Picture a target surface built mostly from helices, with a long greasy strip running along it: leucines, phenylalanines and a tryptophan, with a few polar or charged groups at the edges. The chemical problem is to cover that strip with side chains of the right size and shape, and to decide how much to ask of the charged and polar groups around it. The target is a DUF218 domain-containing protein from Eubacteriales, and the binder is an 84-residue minibinder. Every structure and every outcome here is computed by a prediction model; nothing has been measured at the bench.

Target sequence: MKRSVERLSFLTAGFLTANILFFSVMFRRPKVRWEQDQYDCAIVCGCRVLEDGTPSDTLKKRVEKAVELWKDRKVQYLIMSGAAVCNDQVEAEAMKRYAVKLGVPAEYILKEKQAVSTYHNLKYSGEIMKNCNFRDCVVVTSGWHLRKADHYARQNVEHYVMAAAGRPDKEKVRKSIWLHVRTNLHMYLNMWRGYY
Starting binder sequence: SFLQPHQAIFIAQMNAIIDTIKLIIKEAKEELEKAENSKKKDGENKKRIKDLKKFIKDHKKLLAAAQAFFAFMLGAFAESAARQ

In silico complex, binder last:
Amino acid sequence: MKRSVERLSFLTAGFLTANILFFSVMFRRPKVRWEQDQYDCAIVCGCRVLEDGTPSDTLKKRVEKAVELWKDRKVQYLIMSGAAVCNDQVEAEAMKRYAVKLGVPAEYILKEKQAVSTYHNLKYSGEIMKNCNFRDCVVVTSGWHLRKADHYARQNVEHYVMAAAGRPDKEKVRKSIWLHVRTNLHMYLNMWRGYY
Amino acid sequence: SFLQPHQAIFIAQMNAIIDTIKLIIKEAKEELEKAENSKKKDGENKKRIKDLKKFIKDHKKLLAAAQAFFAFMLGAFAESAARQ
């Protein structure tokens, strides 16, 4: 019995170590250090749009961060990325409407309307970058989503930096912590399901 | 229906853990039987019997949890394959 208990401890430690290593190889720390004063564009990862076509509070904050970057001359163009996922509302369309409302002229806003996942957000927006001869970008998403989005940005964009959107005004710190935990649990499960 | 290398490692590790918990429970049940069949009726032997029963109960819970977790993860592997 004593040898069997020691064997269990060894196997459990090995299992935990392997999981930590696989997770760390799969999902690295987000690239958040700015190496340039200006980037060609911002890729904005979409999320839920309400049935009336208005962005969710989370999506509003993502667009607002991108608009801030554009107004501060940190990026020249905005790429709004997202299809209709939760309902008939196309995320990229709602994001563009909101950015125009905030004062960005429509000619500086490109739409990527096919992405149904974070993987597609970065893959398809990376293709738009190539077609437009954009060399580099800022990838804008929620703070709890940065690590996941960074994983796909590094695969699809040669030169990028991550930028976190602000937390919605009424969102408590506890909800933000829960979103981080839930996102990492989902990433862990997807590690075993096989990503795109 | 092709397994990725890291999925195969996961399966091997979980099988080894589950088999080891089963062995621990088996060995503890053998020790409990010896303690219950002992002619010693002192307080030390009664405490050992109580401790072994708790140990077995705790490891049965651990086994059930490990088996449930493993089954859940195998379902996730199958779901990924079905999406192709």

Two binder helices do the work. Helix 1 runs along target residues M1, S4, L8, L11 and F15 and reaches F22 and W192. Helix 2 adds F69, M73 and F77 near F15, L189 and W192, while E79 and S80 meet R193. Each trial changes two binder residues of the incumbent, the best design so far, so a result belongs to the pair unless something separates them.

Trial 1 is F10H + E27M. With this pair, the binder is predicted to bind the target less avidly. In the incumbent, F10 on helix 1 lies against the target's F15 and W192, while E27, further along, hydrogen-bonds to S4 and to the backbone of M1. The model finds no placement of the variant it trusts, so there are no new contacts to read. A plausible reason is that histidine is smaller and more polar than phenylalanine among these aromatics, and methionine cannot replace glutamate's hydrogen bonds. The incumbent stays.

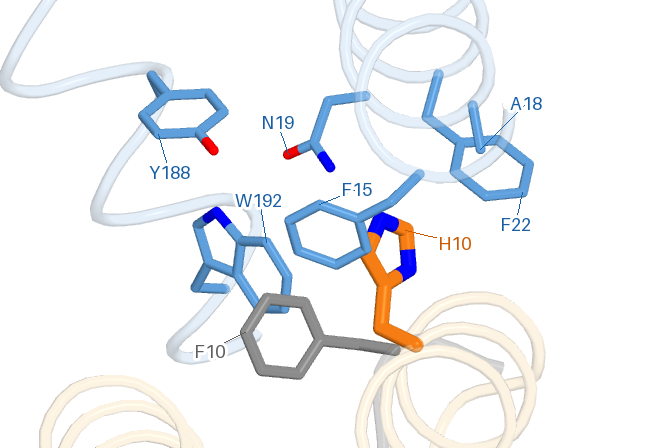
F10H beside target residues F15, F22 and W192, with the old side chain in gray, the new one in orange and the target in blue. Dashes in these pictures mark polar contacts in a single prediction; the text follows the consensus of the predictions, so the two can differ.

Trial 2 is I24Y + S80D. Judged against the incumbent, this variant's predicted hold on the target is looser. I24, on helix 1, packs against the target's S4, V5 and L8. Tyrosine keeps S4 and L8 and adds hydrogen bonds to their backbones, but loses V5. On helix 2, S80 gives up its hydrogen bond to the backbone of R193, though D80 still touches that residue. E27 also loses all its contacts with M1 and S4. The likely lesson is that new hydrogen bonds need not repay those lost elsewhere. The incumbent is unchanged.

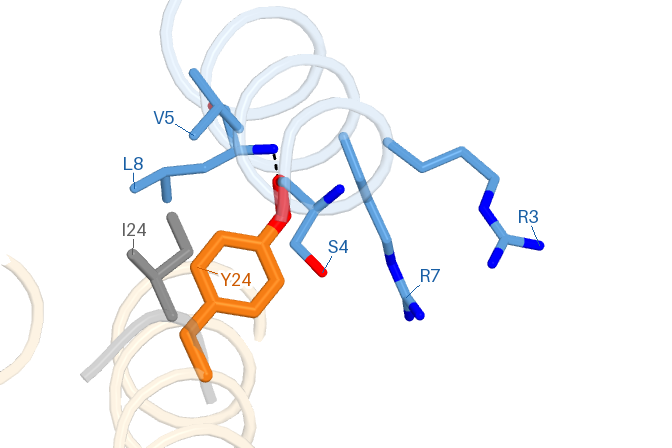
I24Y beside target residues S4, V5 and L8.

Trial 3 is I17T + A76E. Should both be adopted, the prediction is that the target will be held far more weakly. I17 sits mid-helix 1, against the target's L11 and F15; A76, on helix 2, only grazes R193. The variant has no reliable predicted pose. Threonine is smaller and more polar than isoleucine, which probably suits a greasy patch poorly. Glutamate near an arginine looks sensible on charge alone, yet it does not rescue the pair. The incumbent stands.

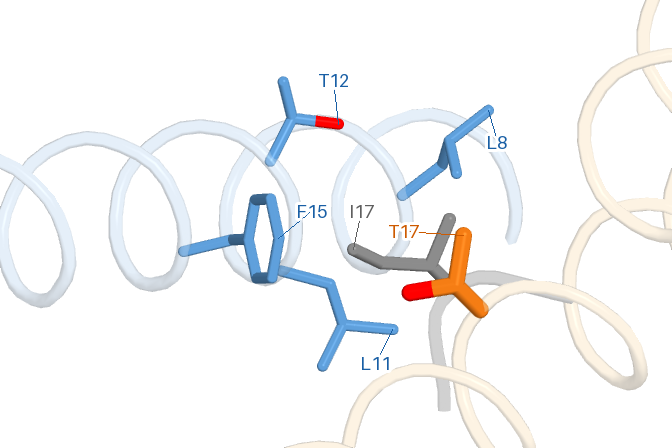
I17T beside target residues L11 and F15.

Trial 4 is A28I + E79D. Predicted affinity stands level with that of the incumbent. A28, towards the end of helix 1, hardly reaches the target's M1, and isoleucine packs against it properly. But E31 and F55 both let go of M1, so the gain is largely an exchange. On helix 2, E79 forms a salt bridge with R193; aspartate, one carbon shorter, keeps only a marginal contact. M73 picks up Y188. These gains and losses may simply offset one another. The incumbent is kept.

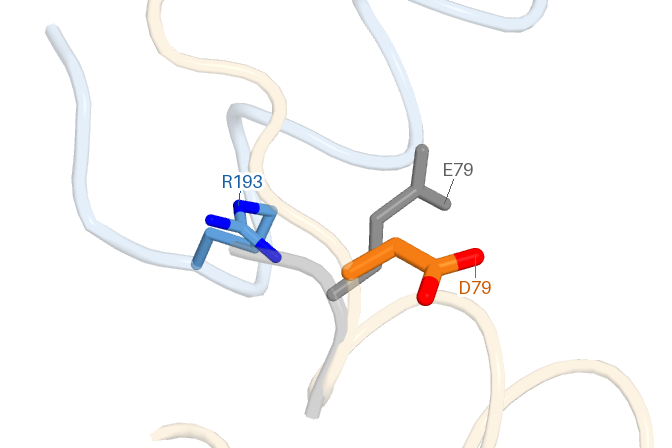
E79D beside target residue R193, with the old binder laid onto the new pose.

Trial 5 is T20F + I21M. With these two mutations, the binder is expected to bind the target much less avidly. T20 and I21 are neighbours on helix 1: T20 hydrogen-bonds to the target's R7 and packs on R7 and L8, and I21 packs on L8. No dependable pose emerges for the variant. Phenylalanine is much bulkier than threonine and cannot make its hydrogen bond, so crowding is a fair suspicion, but the pair leaves the blame undivided. The incumbent remains.

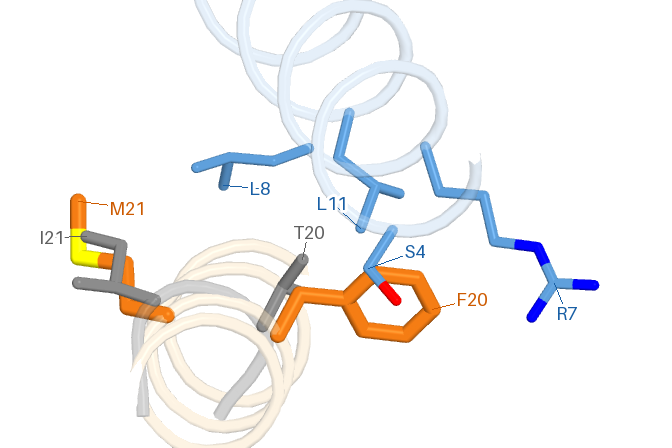
T20F and I21M beside target residues R7, L8 and L11.

Trial 6 is M73Q + A76G. Judged against the incumbent, the variant's modelled hold is neither firmer nor looser. On helix 2, M73 covers the target's L189 and W192; glutamine keeps W192 alone. G76 has no lasting contact, but A76 had little to lose. Meanwhile F10 gains A18, N19 and F22, and H6 leaves W192. The new contacts of F10 perhaps compensate for the thinner packing at 73. The incumbent carries on.

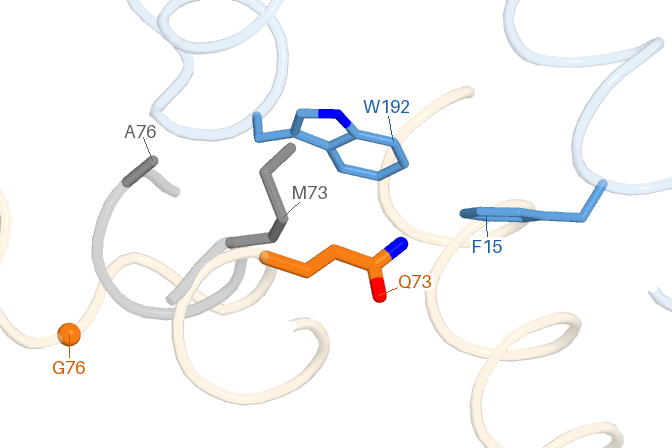
M73Q and A76G beside target residues F15 and W192, with the old binder laid onto the new pose.

Trial 7 is A28L + A76Y. If both are adopted, the target is predicted to be held equally tightly. L28 now packs on the target's M1, while F55 gives up that same residue. Y76 spreads over L189, W192 and R193, far more than alanine managed. Yet the binder's R83 now lies close to R193, and two positive charges repel. That may be part of why so much added contact brings no predicted gain. The incumbent stays in place.

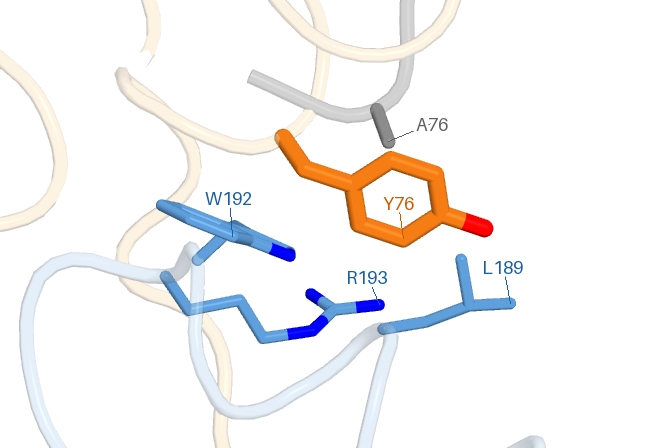
A76Y beside target residues L189, W192 and R193.

Trial 8 is F69V + M73E. Computed affinity is on a par with the incumbent's. Both positions are on helix 2. F69 packs on the target's F15, whereas the smaller valine lies against W192 instead. E73 keeps W192 but loses L189. Around them, H6 trades W192 for M26 and Y196, and F10 adds A18. The contacts shift more than they vanish, which fits a level result. The incumbent is retained.

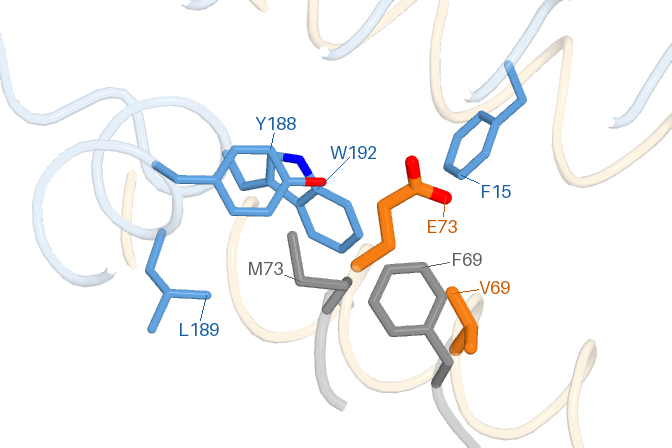
F69V and M73E beside target residues F15, L189 and W192.

Trial 9 is A16I + M73F. With this pair, the binder is predicted to bind the target more avidly. On helix 1, I16 meets the target's L11, as A16 did, but with a larger greasy side chain. On helix 2, F73 keeps L189 and W192 and adds Y188. T20 also reaches L11, A76 reaches W192, and E79 hydrogen-bonds to Y195. Extra nonpolar and aromatic surface is the likely benefit, though the pair cannot say which mutation matters more. This variant becomes the incumbent, so I16 and F73 are carried forward.

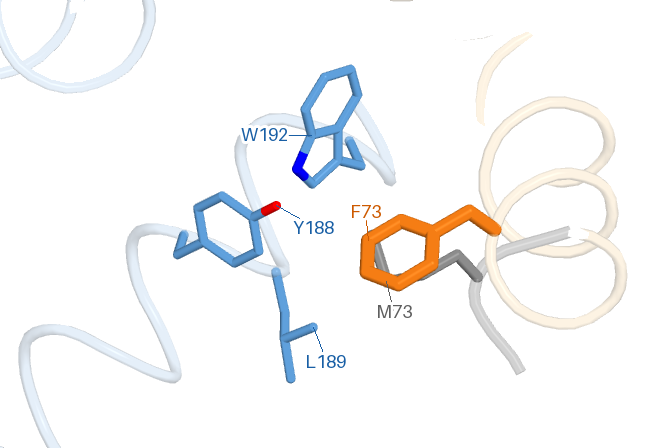
M73F beside target residues Y188, L189 and W192.

Trial 10 is I9L + F77S. Judged against the new incumbent, this variant's predicted grip is looser. I9, on helix 1, packs on the target's F22, and leucine loses that contact. F77, on helix 2, packs on W192; the small, polar serine only just reaches it. A76 also leaves W192, and E79 loses its hydrogen bond to Y195. Lost packing around W192 is the simplest explanation. The incumbent is unchanged.

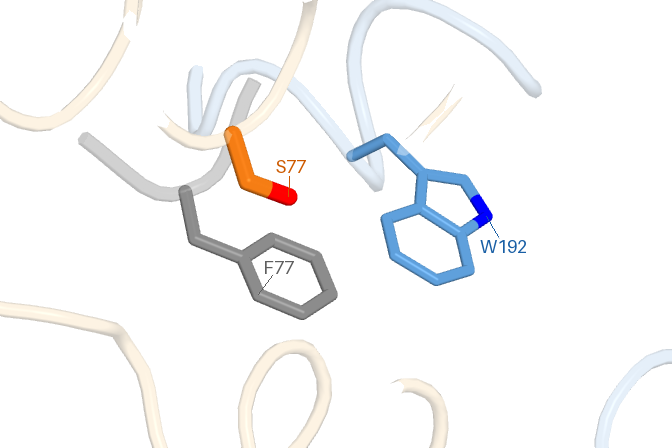
F77S beside target residue W192.

Trial 11 is T20W + F77Q. Should they be adopted, the model expects the target to be held far more weakly. In the incumbent, T20 packs on the target's L8 and L11, and F77 on W192. The variant yields no trustworthy pose, so its contacts explain nothing directly. Tryptophan may be too large for position 20, and glutamine is a polar stand-in for an aromatic at 77; either could contribute. The incumbent holds its place.

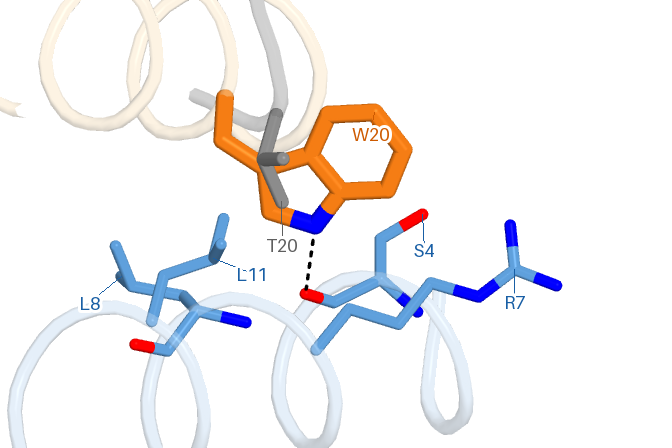
T20W beside target residues R7, L8 and L11.

Trial 12 is I16Y + L52W. Predicted affinity stands level with the incumbent's. Y16 still packs on the target's L11. On helix 2, W52 packs on M1, which L52 hardly reached. Q13 gains a hydrogen bond to the backbone of G14, but T20 drops L11 and E31 drops M1. Once again, gains from larger side chains seem to be balanced by losses nearby. The incumbent stays as it is.

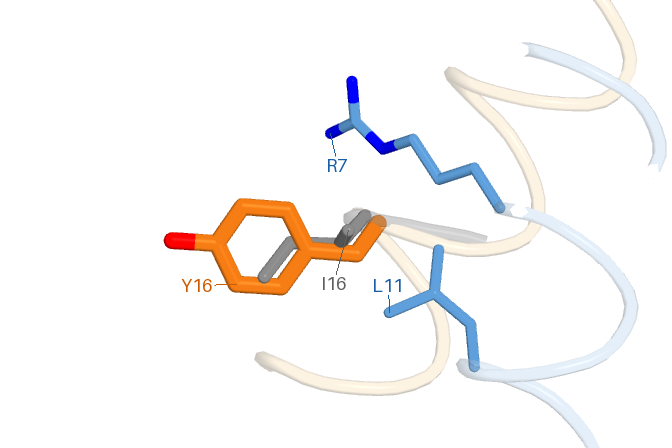
I16Y beside target residues R7 and L11.

Trial 13 is Q7L + I16L. With both in place, the binder is predicted to bind the target less avidly. Q7, near the start of helix 1, packs on the target's W192 and hydrogen-bonds to its backbone; leucine can only pack. L16 barely reaches L11, although it is as greasy as isoleucine. The whole pose moves: F10 exchanges F15 for N19 and F22, H6 leaves W192, and I9 leaves F22. Side-chain shape may matter at 16, but the shift blurs the cause. The incumbent remains.

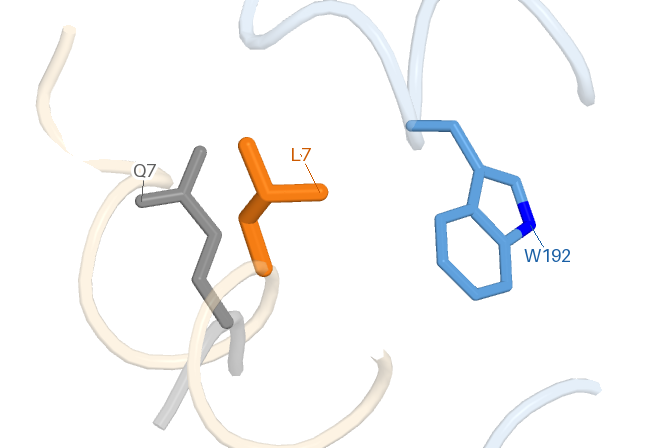
Q7L beside target residue W192.

Trial 14 is H6P + A76L. Judged against the incumbent, the variant's predicted hold is firmer. P6, at the start of helix 1, keeps the target's F22 and W192 but gives up the hydrogen bond to the backbone of M191. L76, on helix 2, packs on W192 and R193, as A76 did, with more nonpolar surface. F2 now meets M26, L3 meets Y196, and F10 adds N19. Two other hydrogen bonds go, from Q7 to the backbone of W192 and from E79 to Y195. Added packing apparently outweighs them. P6 and L76 join the incumbent.

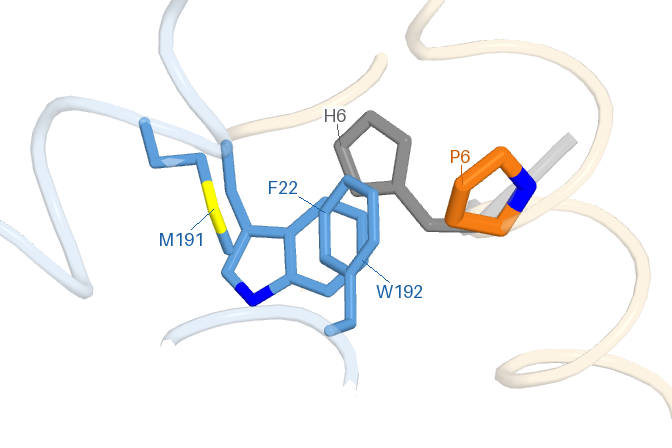
H6P beside target residues F22, M191 and W192.

Trial 15 is I21F + F77M. If adopted, they are predicted to leave the target held far more weakly. Yet F21 still packs on the target's L8, and M77 still packs on W192. F10, F70 and F72 even gain contacts, while L3 loses Y196, P6 loses W192 and T20 loses L11. Those losses point the right way, but the contacts do not really account for so large a drop. The incumbent is kept.

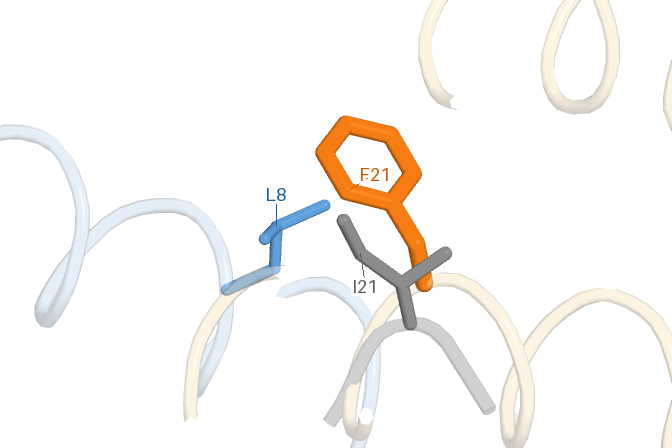
I21F beside target residue L8.

Trial 16 is F2W + Q7D. Computed affinity falls far below the incumbent's. F2, in the loop before helix 1, packs on the target's M26, and Q7 packs on W192. No pose can be relied on for the variant. Aspartate brings a negative charge to a place where glutamine lies against an aromatic ring, which may hurt, but the bulkier tryptophan could be equally responsible. The incumbent is not replaced.

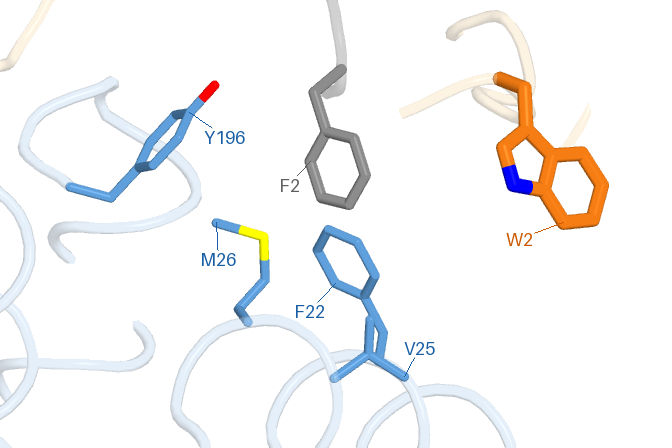
F2W beside target residues F22, M26 and Y196, with the variant laid onto the earlier design's pose.

The best design overall is therefore the one from trial 14, carrying H6P, A16I, M73F and A76L. It is predicted to bind far better than the starting design.

Final binder sequence: SFLQPPQAIFIAQMNIIIDTIKLIIKEAKEELEKAENSKKKDGENKKRIKDLKKFIKDHKKLLAAAQAFFAFFLGLFAESAARQ

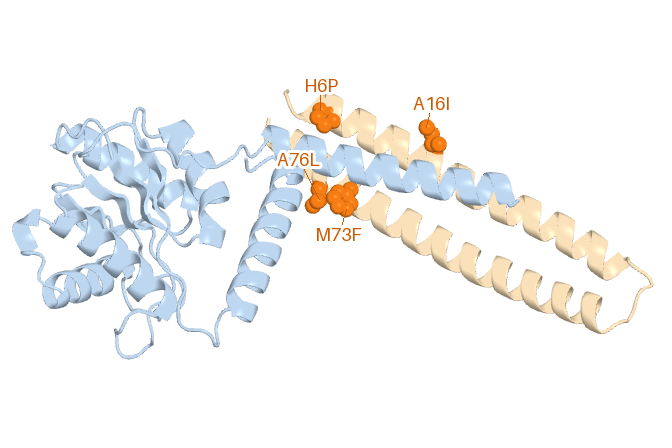
The whole final complex, with the target in pale blue, the binder in pale orange and the side chains that differ from the start as orange spheres.

What does this target want from a binder? The predictions favor a continuous nonpolar face on helix 1. I16, I17, I21 and I24 cover the target's L11, F15, L8, V5 and S4, and F10 lies against F15, N19 and W192. Threonine at 17 and histidine at 10 both appear in losing pairs, so keep these positions greasy. Position 20 looks best left as threonine, since both large aromatics tried there come with severe predicted losses.

On helix 2, the target's W192 wants broad nonpolar cover. Phenylalanine at 73 also reaches Y188 and L189, and leucine at 76 adds bulk; both arrive in winning pairs. Phenylalanine at 77 is worth keeping, because serine, glutamine and methionine all sit in losing pairs, though none is tested alone.

At the edges, polar groups have a role. E27 suits S4 and the backbone of M1, and E79 suits the positive charge of R193, though the level result with aspartate suggests that this salt bridge may not be decisive. Avoid assuming that more contact means better binding: larger side chains at 28, 52 and 76 sometimes gain contacts without any predicted benefit. Above all, ask what each mutation makes its neighbours give up.